# Interface changes in an antibody Fv designed against a DUF7674 protein

The target was a DUF7674 domain-containing protein from Mucilaginibacter: MSAWRKRAIECLPSLKKDFEDPQTSIYGVFMELLPVTVASHKSNNVAQLKKNYDFAEWCFRQKSENLWNAAGVSFYEHLGDKSETL

The starting Fv, numbered sequentially along each chain, was: VH: EVKLQESGGGLVQPGGSMKLSCVASGFTFSDAWLSWVRQSPEKGLEWVAEIDPQKLGGATHYAESVKGKFIISRDDSKSRLYLQMNSLRAEDTGIYYCVLLYTGPYQMIYWGQGTSVTVSS VL: DIQLTQSPAFMAASPGEKVTITCSVSSSDDIDELHWYQQKSETSPKPWIYGTSTLASGVPVRFSGSGSGTSYSLTISSMEAEDAATYYCQQDEVGSSTFGGGTKLEIK

The predicted pose of the binder on its target:
Amino acid sequence: MSAWRKRAIECLPSLKKDFEDPQTSIYGVFMELLPVTVASHKSNNVAQLKKNYDFAEWCFRQKSENLWNAAGVSFYEHLGDKSETL
Amino acid sequence: EVKLQESGGGLVQPGGSMKLSCVASGFTFSDAWLSWVRQSPEKGLEWVAEIDPQKLGGATHYAESVKGKFIISRDDSKSRLYLQMNSLRAEDTGIYYCVLLYTGPYQMIYWGQGTSVTVSS
Amino acid sequence: DIQLTQSPAFMAASPGEKVTITCSVSSSDDIDELHWYQQKSETSPKPWIYGTSTLASGVPVRFSGSGSGTSYSLTISSMEAEDAATYYCQQDEVGSSTFGGGTKLEIK
Repeated sequence: MSAWRKRAIECLPSLKKDFEDPQTSIYGVFMELLPVTVASHKSNNVAQLKKNYDFAEWCFRQKSENLWNAAGVSFYEHLGDKSETL
Repeated sequence: EVKLQESGGGLVQPGGSMKLSCVASGFTFSDAWLSWVRQSPEKGLEWVAEIDPQKLGGATHYAESVKGKFIISRDDSKSRLYLQMNSLRAEDTGIYYCVLLYTGPYQMIYWGQGTSVTVSS
Repeated sequence: DIQLTQSPAFMAASPGEKVTITCSVSSSDDIDELHWYQQKSETSPKPWIYGTSTLASGVPVRFSGSGSGTSYSLTISSMEAEDAATYYCQQDEVGSSTFGGGTKLEIK
């Protein structure tokens, strides 16, 4: 199992089966992570926020275009769009 | 310093059993994703089995060639990974490596030095 | 079910030559990233390139990795004697991990 899948499972263990599905892409992972991040901001869930941002930051630092592009366009850009509701 | 040391290999007859052990130090063992990989001249490198961190349910995964024969397990209190090998055949001969993935701030992959398993009459 | 085919199985290169080792994947869209290991005689494999193109710690910058889909490569821009080794590619999908057959690289 790839490193980004293992890290995604560590971040959202309840979605382990979904993240183990070969059809689930890194973009699909961020589509699941984004609403959890928004909800965690609203509920002040600091532990979950740390996990979610640590995962996104790790992806963004990778040399793989799929990983850093997914973190940028599917996560950070969408959080910027939602900052007005935070 | 991260250290991995395999043990328990040796000579065994076909149909026999053997238990490999890997002791680890220099990191938080309970956070690690752990696996066994073997190497032979005929088949090269083969993934054998993997076990998840206990906090994620400790699920085990096996290569098709060893399902029903091998059992991977971990003891986090002793920082040990195990491989119970049963119904051994000549094609199970090889060097067995303990492999560890730690997903901390820097991704780190470590391989032990290996332990030799020979299945021969 | 994912099979990796490395090419060539054996090669020799003179100091300073460019070296390219290829890893082909049996089915398109089956993997996101490919890893490379270096193995020298009587030692364990060492992580060399991970995530298709990221050099492991201590790997000389003359090494590079590239590829996508079903075709991946490891390149040495200028061969050195210490680069003589066997190189393996690996894919690591869920419930499955497979290695290529290896490419033995010798110095001329």

All structures were modelled, and all effects on binding were computed from those models rather than measured.

## Light CDR-L2 and the heavy-chain loops

The first mutant was light Gly51Ile + Thr54Glu. Gly51 had no steady target contact, and Thr54 only grazed target Lys63. Predicted affinity increased, and this mutant became the parent. Ile51 packed against target Trp58 and Leu67, while Glu54 lay against target Gln62 and Lys63, hydrogen-bonding to the latter's backbone. Either the hydrophobic burial or the polar contact could have contributed.

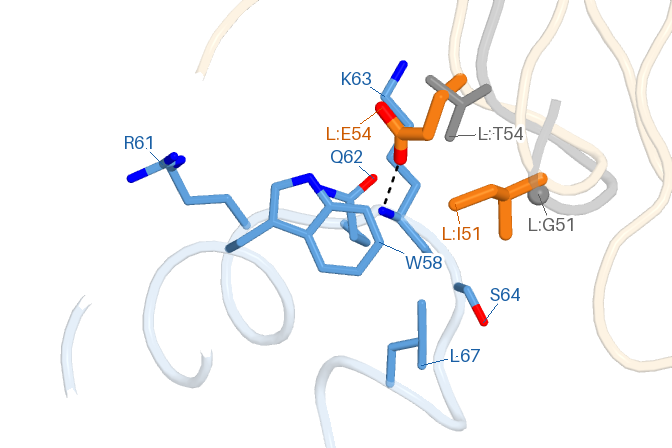
Light Gly51Ile + Thr54Glu near target Trp58, Gln62, Lys63 and Leu67, with old side chains gray, new ones orange and target residues blue. These views use one predicted model apiece and draw its polar contacts as dashes; the text counts only contacts that most of the models share.

Heavy Glu50Tyr + Asp52Tyr + light Val94Tyr replaced two acids, paired respectively with target Lys6 and Lys16, and a valine touching target Arg5, Glu20 and Pro22. Predicted affinity fell sharply. The complex could not be modelled reliably, though lost salt bridges and crowding by three rings were plausible causes.

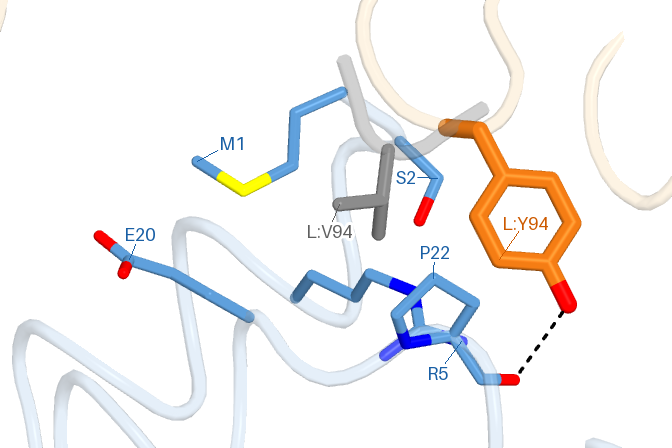
Light Val94Tyr near target Arg5, Glu20 and Pro22.

In heavy Lys55Ile + light Leu34Phe + Glu54Thr, only Glu54 had held steady contacts, with target Gln62 and Lys63. Predicted affinity was essentially unchanged, and the parent was kept. Thr54 scarcely reached those residues, and the other two positions remained unengaged. The glutamate therefore seemed dispensable, unless the accompanying changes compensated.

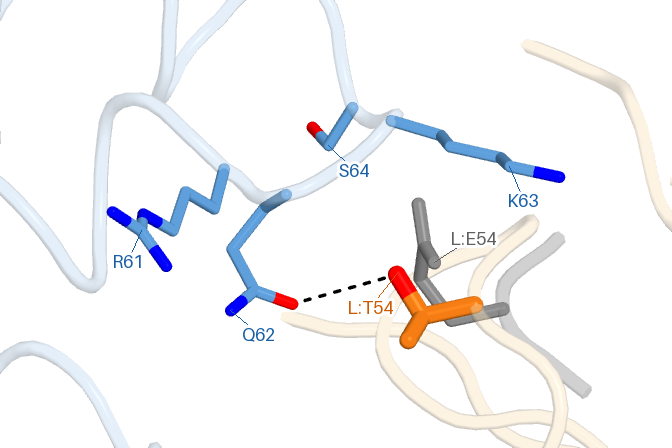
Light Glu54Thr beside target Gln62 and Lys63.

Heavy Leu101Ser + light Glu54Val altered the same glutamate and a leucine resting on target Ala3 and Lys6. The mutant was expected to be a weaker binder. Ser101 only brushed Lys6, Val54 had no steady contact, and heavy Trp33 lost its hydrogen bond to target Glu10, although heavy Tyr102 gained one. Reduced hydrophobic packing at heavy 101 was a likely cost.

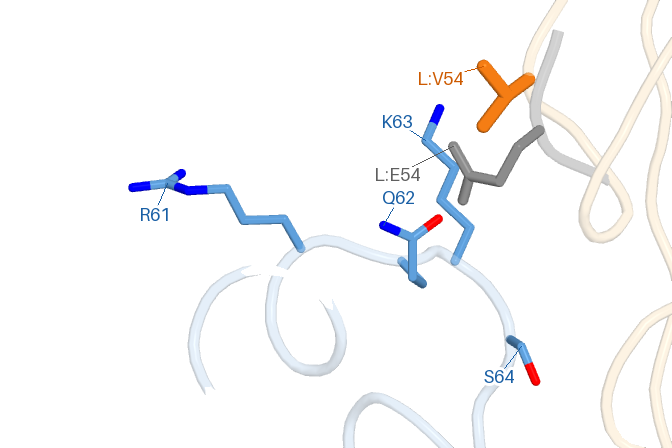
Light Glu54Val beside target Arg61 to Ser64.

Light Ser53His changed a residue in marginal contact with target Lys63. Predicted affinity rose, and the change was carried forward. His53 packed against target Lys63 and Ser64, suggesting that its ring spanned a gap that serine left open.

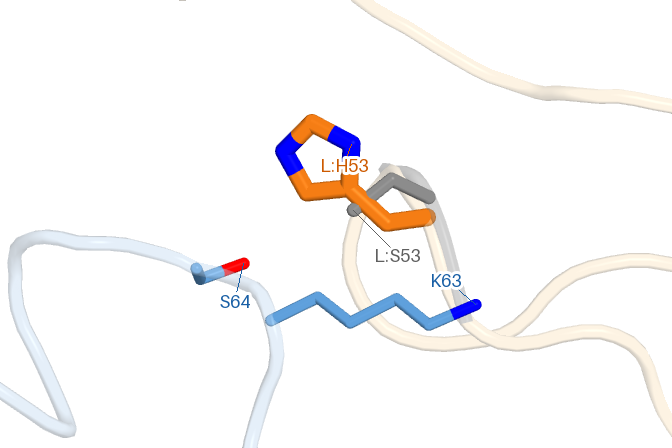
Light Ser53His with target Lys63 and Ser64.

## CDR-L1, CDR-H2 and neighbouring loops

Light Asp32Gly + Glu33Tyr replaced two acids lying against the target's N-terminus. Asp32 had formed a salt bridge with target Arg5, and Glu33 had hydrogen-bonded to the backbone of target Ala3 and Trp4. Predicted affinity was much lower. Both interactions disappeared, although Tyr33 touched Trp4 and hydrogen-bonded to target Ser2. A carboxylate suits the exposed backbone amides at the start of a helix, a role tyrosine probably could not fill.

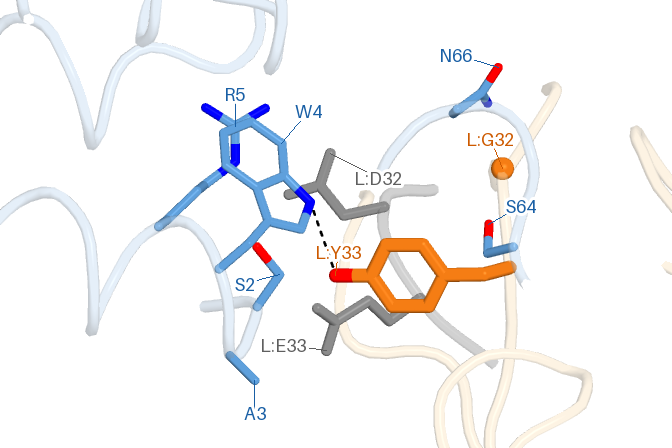
Light Asp32Gly + Glu33Tyr near target Ser2 to Arg5.

Heavy Pro53Leu + light His53Ser + Glu54Thr changed a proline without steady contacts and two residues packed against target Lys63. Predicted affinity decreased. Heavy Leu53 reached target Glu10, but both light-chain positions retained only marginal contact. Losing the histidine, which had helped on its own, offered the simplest explanation.

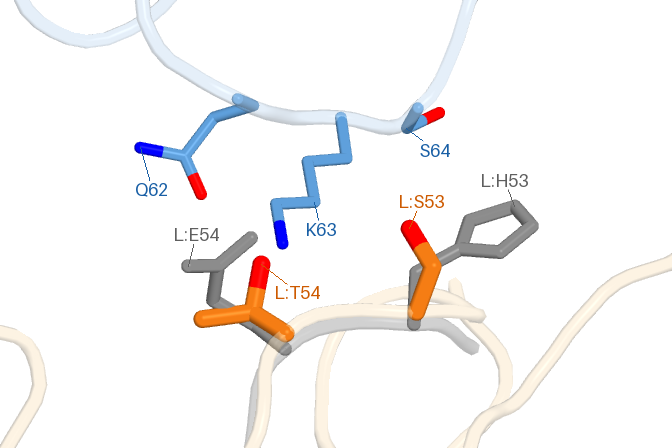
Light His53Ser + Glu54Thr beside target Gln62, Lys63 and Ser64.

In heavy Asp52Ser + light Glu54Thr, the aspartate had paired with target Lys16, close to target Glu20, and the glutamate had touched target Lys63. A far weaker binder was predicted, and no dependable binding geometry emerged. Because Glu54Thr had been tolerated in an earlier combination, suspicion fell mainly on removal of the salt bridge.

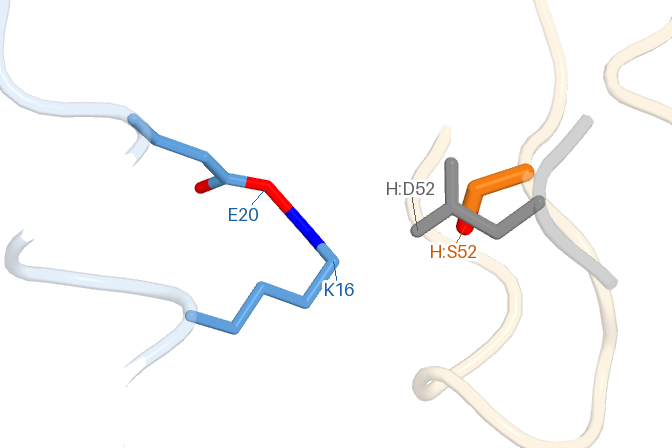
Heavy Asp52Ser with target Lys16 and Glu20.

Heavy Leu56Gly + Gly104Asp + light Ile51Met involved three loops. Leu56 had covered target Ile9 and Pro13, the Gly104 backbone had hydrogen-bonded to target Arg7, and Ile51 had contacted target Trp58 and Ser64. Predicted affinity fell steeply. The Fv could not be placed with confidence, so lost packing could not be distinguished from altered loop shape.

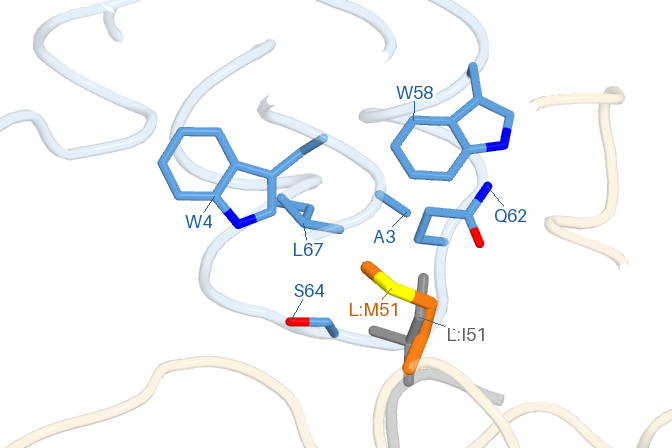
Light Ile51Met near target Trp58, Ser64 and Leu67.

Heavy Asp52Glu + light Asp92Tyr lengthened the partner of target Lys16 and replaced an acid touching target Met1 and Ser2. Predicted affinity was lower. Both new residues kept those contacts, while heavy Trp33 lost its packing against target Ile9. The contacts gave no clear explanation.

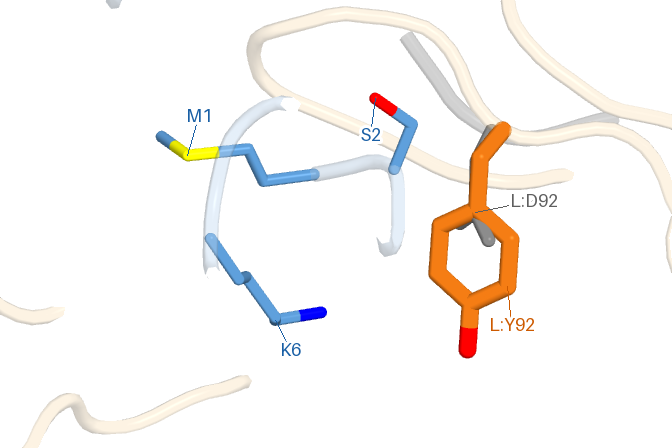
Light Asp92Tyr near target Met1, Ser2 and Lys6.

Heavy Asp31Trp enlarged a residue that only skirted target Glu10. Predicted affinity decreased greatly. Trp31 remained peripheral, and nearby heavy Trp33 lost its hydrogen bond to Glu10. The bulky ring may have disturbed CDR-H1, but that bond alone hardly explained so large an effect.

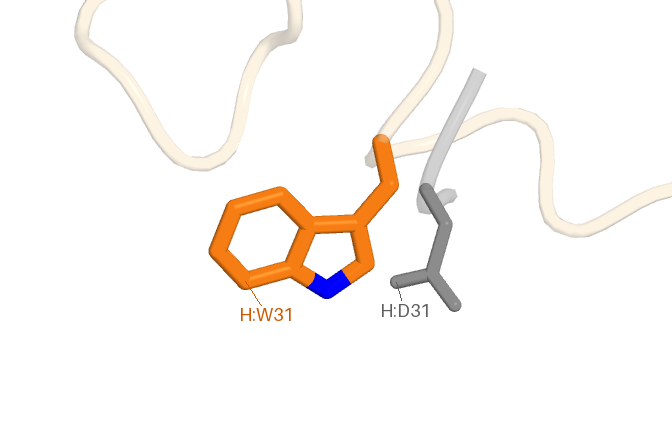
Heavy Asp31Trp, with no target residue close enough to be drawn.

## CDR-H3 and the light-chain loops

Heavy Asp52Gln + Met108Asn + light Ile51Gly replaced the acid paired with target Lys16, a methionine grazing target Ala3 and Trp58, and the isoleucine against Trp58. Predicted affinity fell. Gln52 hydrogen-bonded to target Lys16 and Glu20, but Asn108 and Gly51 made no steady contact, and heavy Glu50 lost its salt bridge to target Lys6. The new hydrogen bonds apparently could not offset the lost charge pairing and packing.

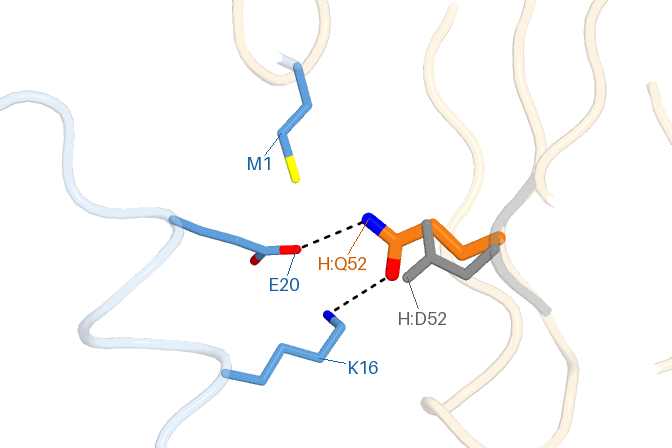
Heavy Asp52Gln near target Met1, Lys16 and Glu20.

In heavy Thr103Tyr + light Asp32Met + Ile51Tyr, the threonine had hydrogen-bonded to target Arg7 and Glu10, the aspartate had paired with target Arg5, and the isoleucine had touched target Trp58. This mutant was expected to be a much weaker binder. The Fv shifted, leaving Tyr103 barely within reach of Arg7, Met32 on target Asn66, and Tyr51 on target Ser64 and Leu67. The larger side chains probably did not fit the original arrangement.

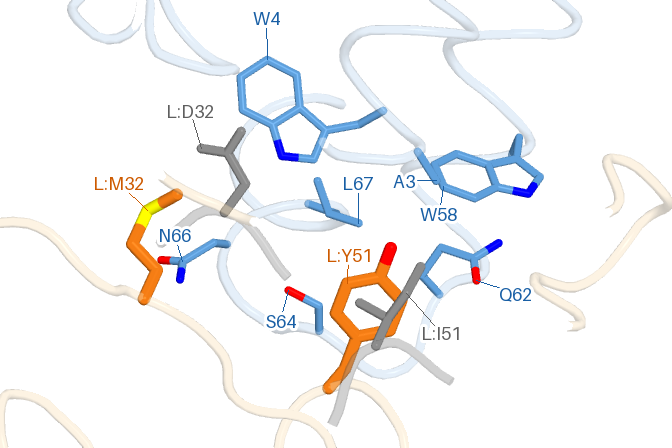
Light Asp32Met + Ile51Tyr near target Trp4, Trp58, Asn66 and Leu67.

Heavy Leu101Phe + Tyr102Ser + light Asp92Glu changed a leucine on target Lys6, a tyrosine without steady contacts, and an aspartate against target Met1 and Ser2. Predicted affinity was higher, and all three changes entered the parent. Phe101 covered target Ala3 as well as Lys6, and Glu92 added a hydrogen bond to the Met1 backbone. Greater reach at either position may have helped, though no change was isolated. The gain came despite lost hydrogen bonds from heavy Trp33 to target Glu10 and from heavy Gly104 to target Arg7.

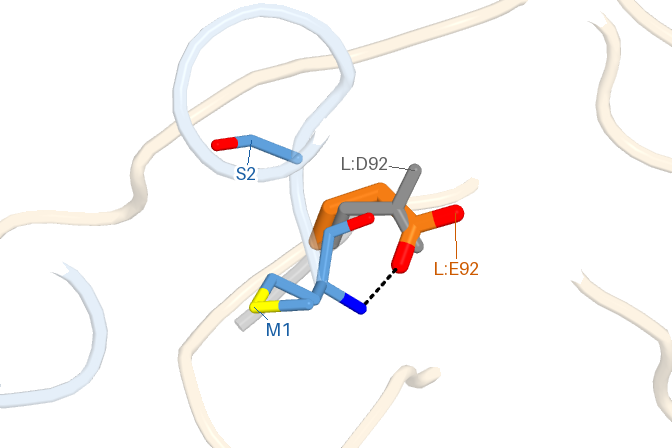
Light Asp92Glu with target Met1 and Ser2.

Heavy Gly104Ser + light Ile51Asn altered a glycine now only brushing target Arg7 and the isoleucine on target Trp58. There was a large decrease in predicted affinity. Ser104 had no steady contact, and Asn51 no longer packed against Trp58. A polar amide probably suited that hydrophobic patch poorly, although CDR-H3 may also have needed glycine's flexibility.

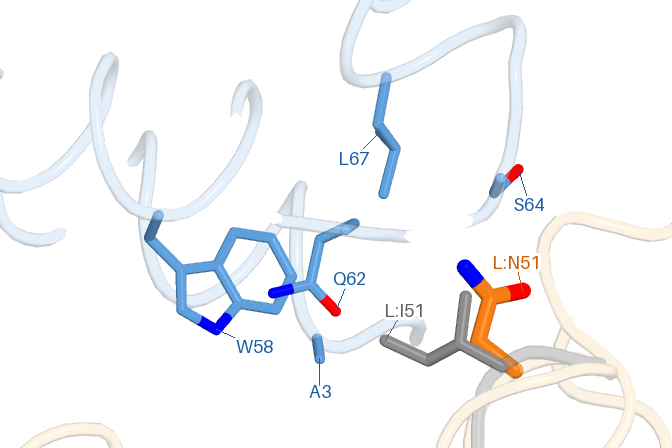
Light Ile51Asn near target Trp58, Ser64 and Leu67.

Light Glu33His replaced the acid hydrogen-bonded to the backbone of target Ala3 and Trp4. Predicted affinity fell far below the parent's. No reliable structure was obtained, but this single change supported the inference that the start of the target's helix favored a carboxylate.

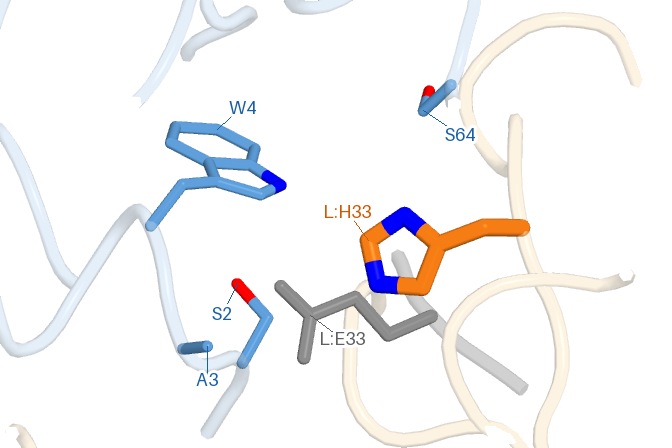
Light Glu33His near target Ser2, Ala3 and Trp4.

Heavy Thr103Val + light Ile51Val removed a hydroxyl from the residue bonded to target Arg7 and Glu10 and shortened the one against target Trp58. The mutant was expected to bind much more weakly. Both valines kept their packing, but Val103 made neither hydrogen bond. Their loss was the likelier cause, and a new salt bridge from heavy Lys55 to Glu10 evidently did not compensate.

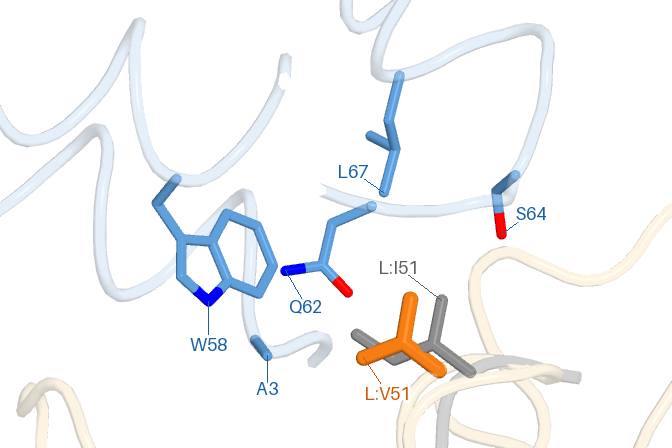
Light Ile51Val near target Trp58, Ser64 and Leu67.

## The interface as a whole

The best design carried heavy Leu101Phe + Tyr102Ser + light Gly51Ile + Ser53His + Thr54Glu + Asp92Glu, and its predicted affinity was far higher than that of the starting Fv.

Its sequence was: VH: EVKLQESGGGLVQPGGSMKLSCVASGFTFSDAWLSWVRQSPEKGLEWVAEIDPQKLGGATHYAESVKGKFIISRDDSKSRLYLQMNSLRAEDTGIYYCVLFSTGPYQMIYWGQGTSVTVSS VL: DIQLTQSPAFMAASPGEKVTITCSVSSSDDIDELHWYQQKSETSPKPWIYITHELASGVPVRFSGSGSGTSYSLTISSMEAEDAATYYCQQEEVGSSTFGGGTKLEIK

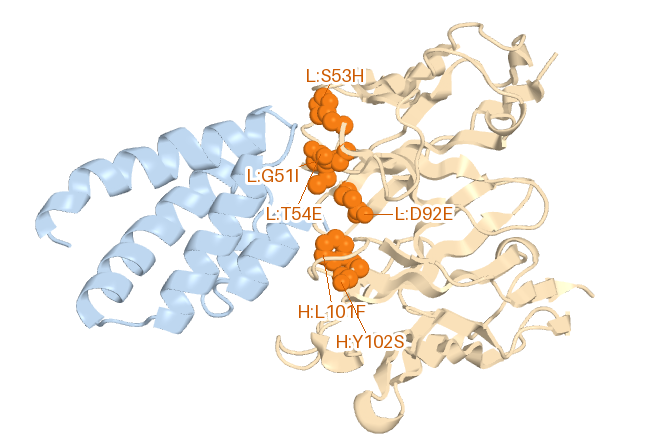
The final complex, with the target pale blue, the binder pale orange and side chains that differ from the start as orange spheres.

The predictions favored acids around the target's N-terminal region: light Glu33 at the start of the helix, light Glu92 at target Met1, and light Asp32, heavy Glu50 and heavy Asp52 opposite target Arg5, Lys6 and Lys16, respectively. They also favored a small hydrogen-bonding residue, heavy Thr103, at target Glu10. The preferred packing came from light Ile51 on target Trp58, heavy Phe101 on target Ala3 and Lys6, and the ring of light His53 on target Lys63 and Ser64. Light Glu54 appeared less important.

The predictions disfavored neutralizing the salt-bridging acids or light Glu33, placing large aromatics at heavy 31 or 103, and replacing heavy Gly104 or light Ile51. Only light Ser53His, light Glu33His and heavy Asp31Trp were examined alone, so the remaining preferences were inferred from combined changes.